Side-chain changes in a nanobody against an Actinomycetes PPC domain protein

The target, a PPC domain-containing protein from an Actinomycetes bacterium: MRTYPSDDGRAAFVSLERDEDLMDGLNLAVAELGFRAATLQVIGGLEEAALGYLDPSTQEYVRTTTGHVEIASGLGNVSVRDGEPFIHLHLVVSGIDGSARGGHAMDGCRAFVVEAYLRELTGPPPVRLPVEGMALKVWPGTPPTAS

The starting nanobody: QVQLVESGGGLVQAGGSLRLSCAASGRTDSISRMGWFRQAQGKEREFVATIRWSGGRTYYTNSVKGRFTISRDDATNTVYLQMNSLKPEDTAIYYCAARKMDSLGNIFHPNGYDYWGQGTQVTVSS

Predicted starting complex, target first:
Amino acid sequence: MRTYPSDDGRAAFVSLERDEDLMDGLNLAVAELGFRAATLQVIGGLEEAALGYLDPSTQEYVRTTTGHVEIASGLGNVSVRDGEPFIHLHLVVSGIDGSARGGHAMDGCRAFVVEAYLRELTGPPPVRLPVEGMALKVWPGTPPTAS
Amino acid sequence: QVQLVESGGGLVQAGGSLRLSCAASGRTDSISRMGWFRQAQGKEREFVATIRWSGGRTYYTNSVKGRFTISRDDATNTVYLQMNSLKPEDTAIYYCAARKMDSLGNIFHPNGYDYWGQGTQVTVSS
């Protein structure tokens, strides 16, 4: 993983090495840049992809894997979970026939070429909190109160 | 369902070496990576090293790069931390951790790991 920060340090391009895990590399980049809140965009190609679907009835991720694909779209964010930066990233990937599939980026997305853009959001970061009946910690719509 | 047992801690002189071991048992087929964290007195638990189960890619915190080596033995489901050129600042309780394949969270933070050992004390005297 390598970062190419802007002069003011508020944004960066990021490239990954071939065979580097996508989420590992992006987490290293976020740690190196010191971002606690950011927008995230990703394009490139993966030798393997691992995508999750959060089943609302079970609150478990259904994991699927693919071989070599293009990253047609990678959109996400950085926010705070349990006091640390947390990357939430979704991908749309396409195969050789142009068919597309998508989901939550999980461990096991092995880079072929990955080019990302991170833009820091200034001010207090959004904080992910637990919500009853949900496996994913989310940004609260209204701050919790004494109710 | 996964149990982690650390060993190999102790008292060592500065500049010395120790090798920590972590034996994993139970349902280890669902583990995506294992790592080491440490907690010095009065401080938060911090990342030391991690190794990916598939492909064996490793990461280290900056203060241990070139001194510590994480490795694994597939036949015994054991992860090792070879600690060379030890410094008094390395004094801490060292924890083994394991991450499930479907886990979320930052691999450089304790919340990215699902199973924990009880810890082993490492003390480096000056």

The site on the target combines a helical patch (D24, N27, L28), strand residues (Y61, R81, E84, F86, H104) and acidic loop residues (D21, D82, D107). The binder's R33 in CDR1, R52 in CDR2 and R99 in CDR3 start out in salt bridges with target D24, D21 and D107, respectively. Binder Y59, I107 and F108 cover the helix, while L104 lies against the target's aromatic strand residues.

Numbering runs sequentially along each chain, not by an antibody scheme. No binder here has been made or tested; all structures and binding effects are predictions. Each mutant is built on, and compared with, the working design, the best so far.

Applied to the starting design, Y59V+N111I is predicted to disfavor binding. Binder Y59 rests on target D24 and L28, whereas the shorter valine only grazes D24. Isoleucine at 111 still meets target D82, but its side chain cannot replace the asparagine's hydrogen bond to the R81 backbone. Either loss could be responsible.

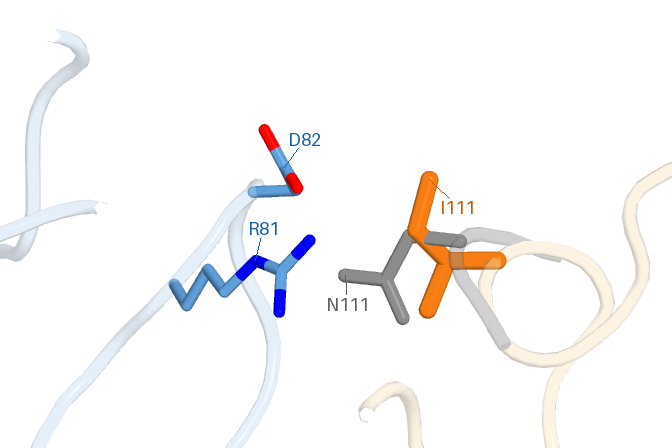
N111I beside target R81 and D82, with the old side chain in gray, the new one in orange and target residues in blue. Only one of the repeated predictions is pictured each time, with dashes for its possible hydrogen bonds; a bond that most other predictions lack is treated as absent in the text.

The R52Y+R57W+D102E+L104F mutant is predicted to bind less avidly than the working design. Tyrosine at 52 trades the salt bridge with target D21 for a hydrogen bond to the G108 backbone. Binder W57 spreads over target E17, D19 and E20, F104 extends its packing to target M106, and E102 stays peripheral. The added packing may not repay the lost charge pair, though no substitution is isolated.

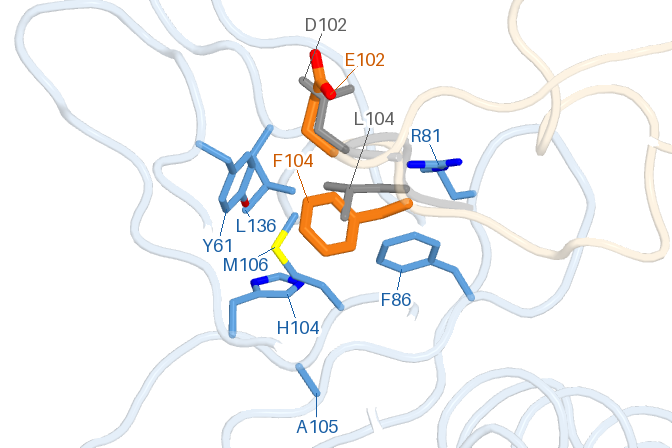
L104F and D102E near target Y61, R81, F86, H104 and M106.

Should L104F+G105S be adopted, the target is expected to be held more weakly. The phenylalanine keeps target Y61 and H104 and reaches M106, but gives up F86, while binder S105 gains a hydrogen bond to target R81. The contacts give no clear cause. A rigid ring may fit poorly here, or the loop may need glycine's flexibility.

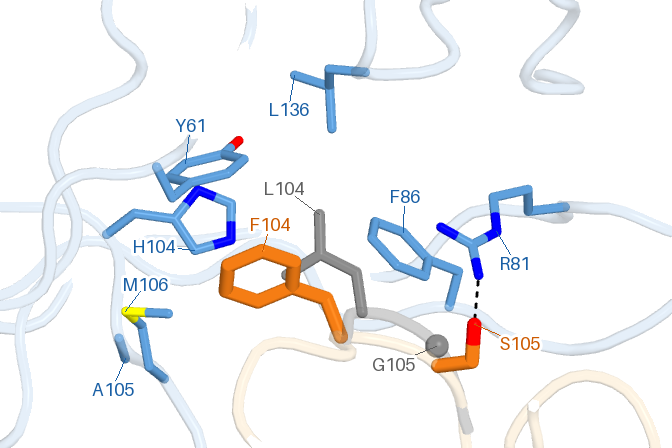
L104F and G105S near target Y61, R81, F86, H104 and M106.

With Y59E+I107L, the binder is predicted to bind far less tightly. No reliable pose emerges, so the new contacts are unknown. Both original residues lie against target D24, and a glutamate at 59 would plausibly be repelled there while also removing the ring that covers target L28.

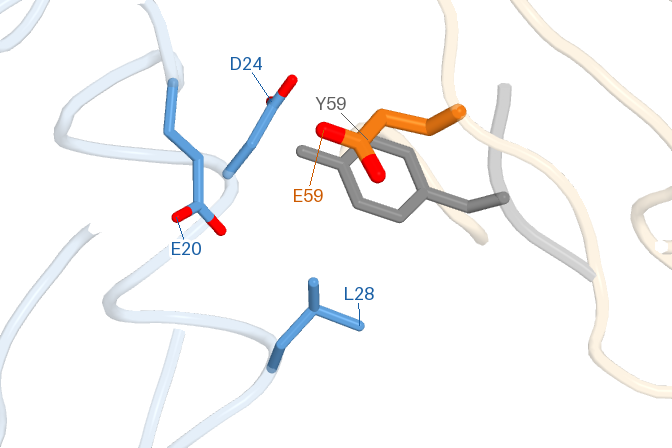
Y59E with target E20, D24 and L28.

N106M+H109R, compared with the working design, produces much looser modelled binding, and again the binder cannot be placed with confidence. The original N106 hydrogen-bonds to the backbone of target P85, and H109 rests on target E84. Arginine might seem a natural partner for that glutamate, but both replacements are long and could crowd the loop.

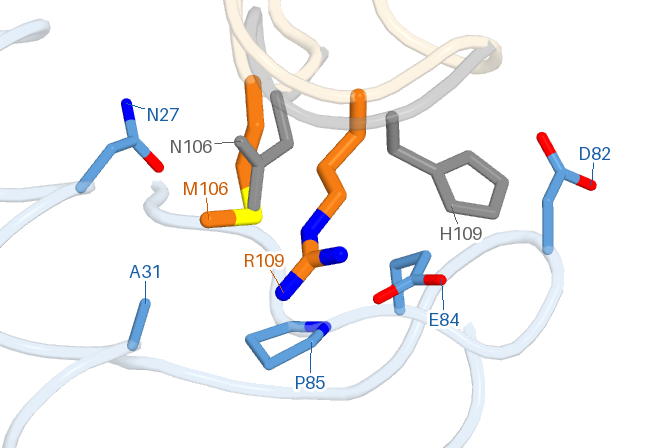
N106M and H109R near target N27, E84 and P85.

In this binder, S32K+N111W reduces predicted binding. Serine 32 only brushes target D107, and the lysine ends up near target R63, a like charge. Tryptophan at 111 lies against target D82 without the hydrogen bond to the R81 backbone. Added positive charge, it seems, can find the wrong neighbor even on an acidic surface.

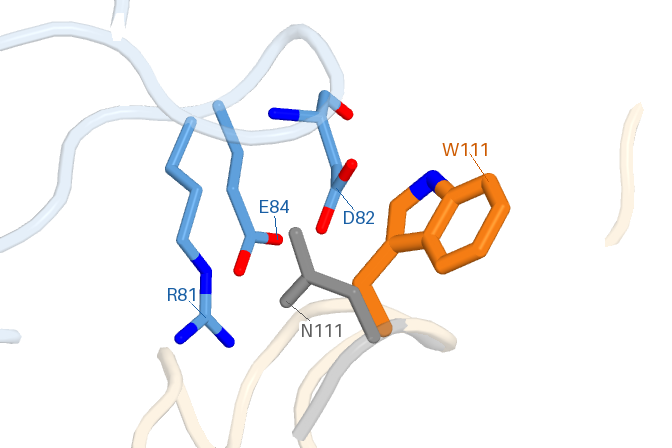
N111W beside target R81, D82 and E84.

Applied to the working design, R99E+I107L strongly disfavors binding in the prediction and leaves no dependable pose. Reversing the charge at 99 would turn the salt bridge with target D107 into a repulsion. That is the likelier cause, but I107L, next to target D24, also appears in an earlier steep decline and cannot be cleared.

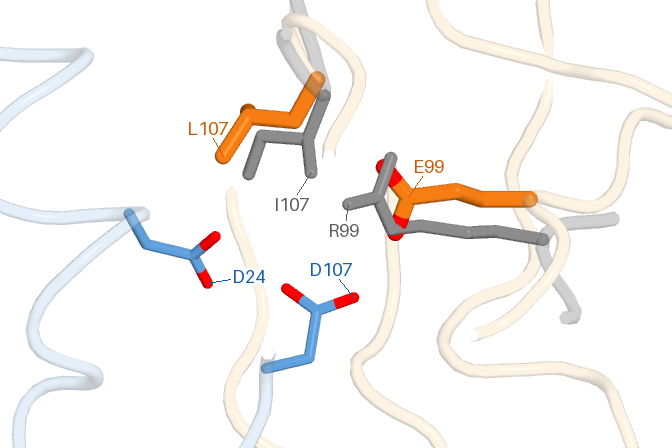
R99E and I107L with target D24 and D107.

The L104Q+I107V mutant is expected to bind more avidly than the working design. Glutamine keeps the leucine's packing on target Y61, F86 and H104 and adds a hydrogen bond to that histidine, suggesting that this aromatic patch welcomes a polar tip. The smaller V107 draws back from target D24, which binder F108 now touches. Binder N106 loses its hydrogen bond to target P85, so that bond appears dispensable. Both substitutions enter the working design.

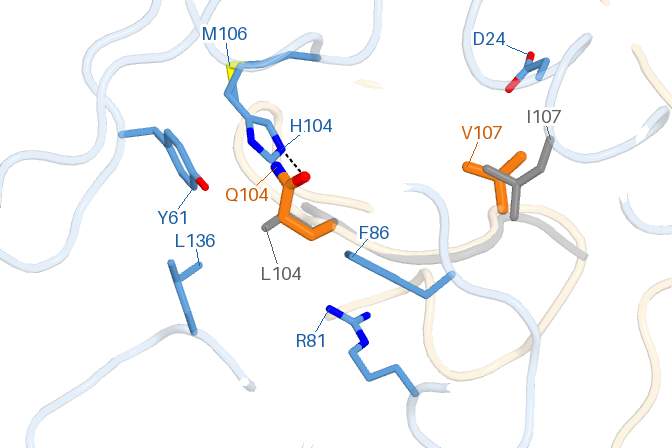
L104Q and I107V with target D24, Y61, F86 and H104.

Should G105L+N111H be adopted, the predicted hold on the target weakens. Leucine packs against target R81 and F86, which glycine scarcely reaches, while the histidine at 111 slips away from target D82. Filling the space at 105 brings no net benefit in this pairing.

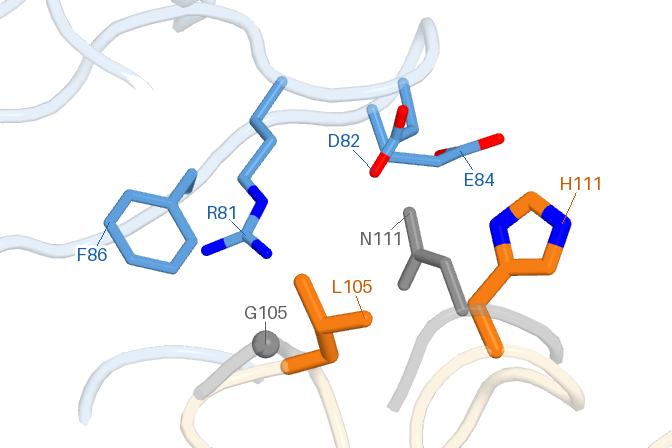
G105L and N111H near target R81, D82, E84 and F86.

The R99F+N106G mutant is computed to bind far less tightly. Phenylalanine sits against target D107 but cannot pair with its charge, and glycine abandons the asparagine's contact with target N27. Binder R33 and R52 both form salt bridges to target D107, apparently without making up for those losses.

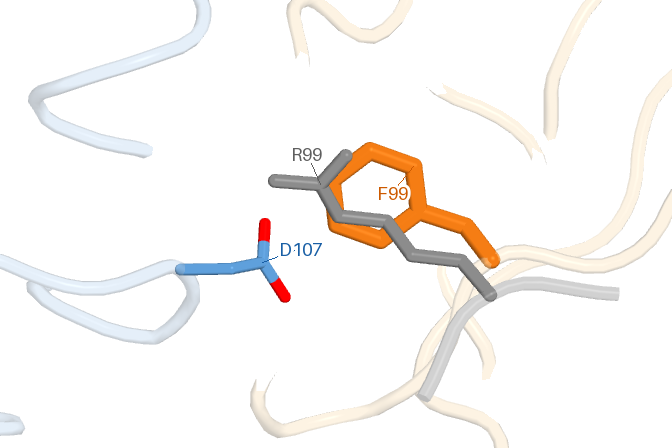
R99F beside target D107.

R33V+V107R, set against the working design, produces roughly equivalent predicted binding. Valine at 33 drops the salt bridge with target D24, and the new R107 supplies one from CDR3, with binder R52 also pairing with target D24 and D107. The target's D24 seems to want a positive partner but to accept it from different loops. The working design stays as it is.

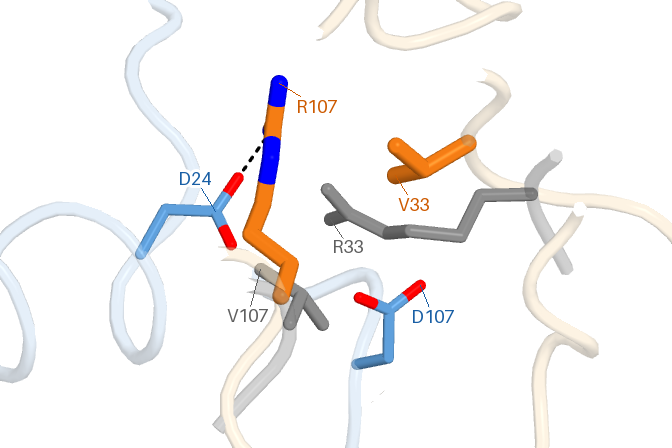
R33V and V107R with target D24 and D107.

In this binder, S32G+N106T greatly boosts predicted binding. Glycine gives up the hydrogen bond that serine 32 makes to target D107 in the working design, and threonine rests on target N27 much as asparagine does. Elsewhere, binder R57 and Y59 settle onto target E17 and E20, while M101 leaves target R63 and Q104 leaves target Y61. The local contacts do not explain the gain, which may come from a shift in how the binder sits. Both substitutions are carried forward.

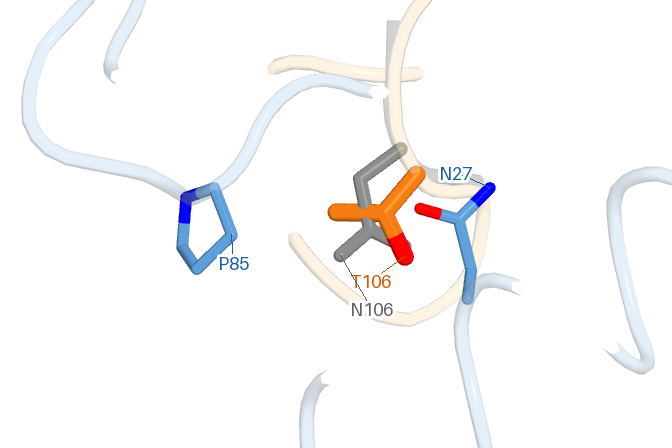
N106T near target N27 and P85.

Applied to this working design, R33Y+N111Q is expected to disfavor binding. Tyrosine hydrogen-bonds to target D24 and packs on D24 and D107, but supplies no charge, and this time no new arginine stands in. Glutamine at 111 stays against target D82 but loses the hydrogen bond that asparagine now makes to its backbone, perhaps through being too long. Binder R57 and Y59 also lose their contacts with target E17 and E20, respectively.

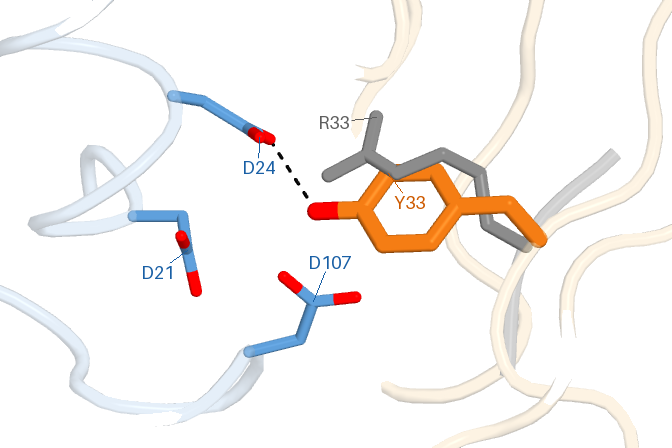
R33Y with target D21, D24 and D107.

The R52S+F108I mutant is predicted to bind far less avidly, and its pose is too uncertain to read. Serine removes the charge that pairs with target D21, and isoleucine removes the broad ring lying on target N27 and L28. Either could be a major anchor.

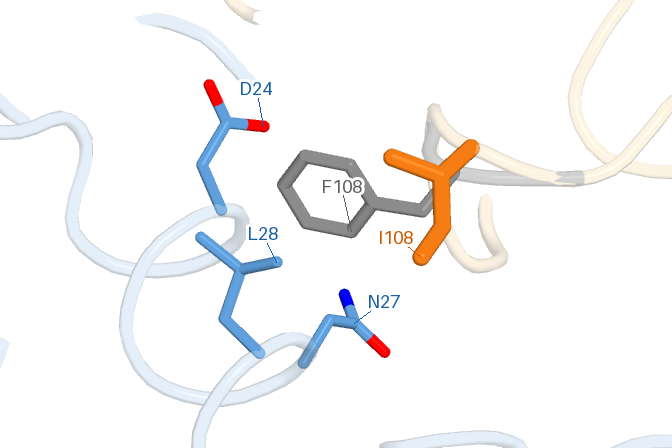
F108I beside target D24, N27 and L28.

Should Y59R+R99Q be adopted, the target is predicted to be held much more weakly, with no trustworthy pose. Binder Y59 hydrogen-bonds to target E20 and covers D24 and L28; arginine could suit the acids but would be a poorer cover for the leucine. Neutral glutamine at 99 forfeits the salt bridge with target D107.

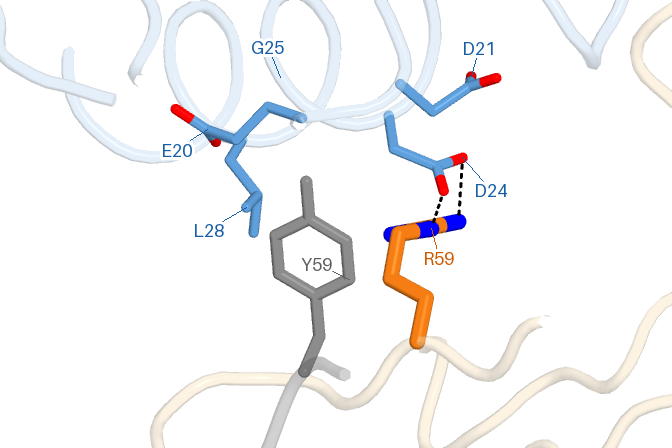
Y59R near target E20, D21, D24 and L28.

With R57F+S103N+T106N+H109T, the binder is predicted to bind more tightly. Phenylalanine at 57 surrenders a salt bridge with target E17 and only skims D19, D21 and D24, and binder Y59 retreats from target E20 and D24. Binder N103 is marginal, the restored N106 still meets target N27, and T109 preserves the histidine's hydrogen bond and packing with target E84. The gain may arise indirectly, since binder R33 adds salt bridges to target D21 and D107 and Q104 hydrogen-bonds to target Y61. All four substitutions are kept, with none credited alone.

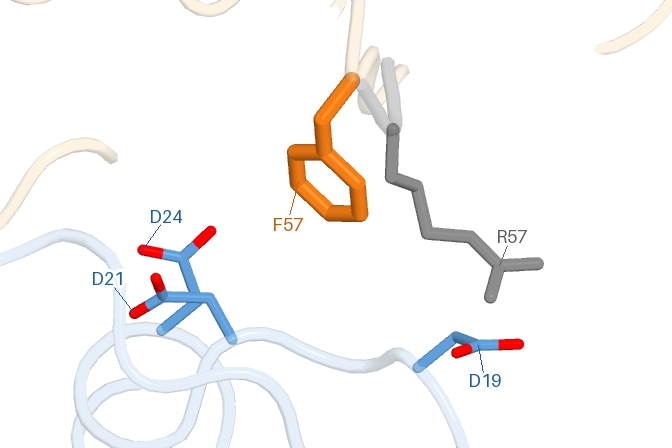
R57F near target D19, D21 and D24, with the old binder laid onto the new pose.

G105S+N106D, compared with the working design, produces far looser predicted binding. Serine again hydrogen-bonds to target R81, and aspartate still rests on target N27, but brings negative charge to an acid-rich site. Binder R33 loses its salt bridge with target D21, and the hydrogen bonds from binder Q104 to target Y61 and from N111 to target D82 disappear. The damage may come from the charge, a less pliable loop or both.

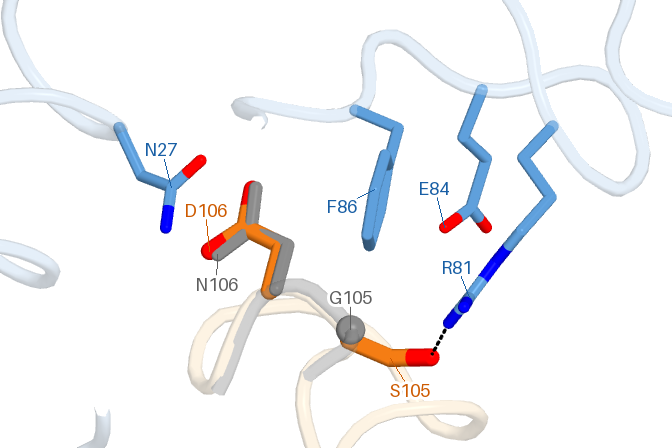
G105S and N106D near target N27, R81, E84 and F86.

The best design overall carries S32G+R57F+S103N+L104Q+I107V+H109T. It has a confidently modelled interface and is predicted to bind far better than the start.

Its sequence: QVQLVESGGGLVQAGGSLRLSCAASGRTDSIGRMGWFRQAQGKEREFVATIRWSGGFTYYTNSVKGRFTISRDDATNTVYLQMNSLKPEDTAIYYCAARKMDNQGNVFTPNGYDYWGQGTQVTVSS

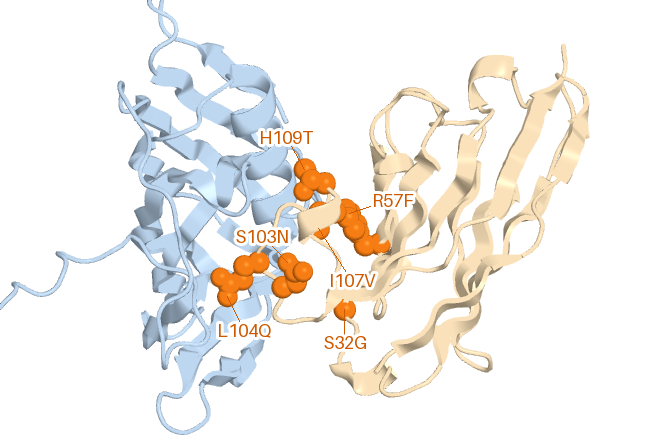
The final complex, with the target in pale blue, the binder in pale orange and side chains that differ from the start as orange spheres.

The predictions favor a binder that answers this target's aspartates with arginines. Binder R33 pairs with target D21, D24 and D107, and R99 also engages D107; every mutant that replaces R99 fares far worse. Binder R52 is worth retaining, although it is not among the final design's main contacts, whereas the charge at 57 is dispensable. Aromatic rings at binder 59 and 108 are favored for covering the helix around target L28.

Along the strands, the predictions favor modest polar side chains: glutamine at binder 104 against target Y61, F86 and H104, threonine or histidine at 109 for target E84, and asparagine at 111 for target E84 and the D82 backbone. Binder 105 is best left as glycine, and 106 as asparagine or threonine against target N27.

Avoid new acids at binder 59, 99 or 106, a positive charge near target R63, and extra bulk at 104, 105 or 111. Because every mutant combines substitutions, these preferences are inferences about individual positions, and added contacts alone are a poor guide to predicted binding.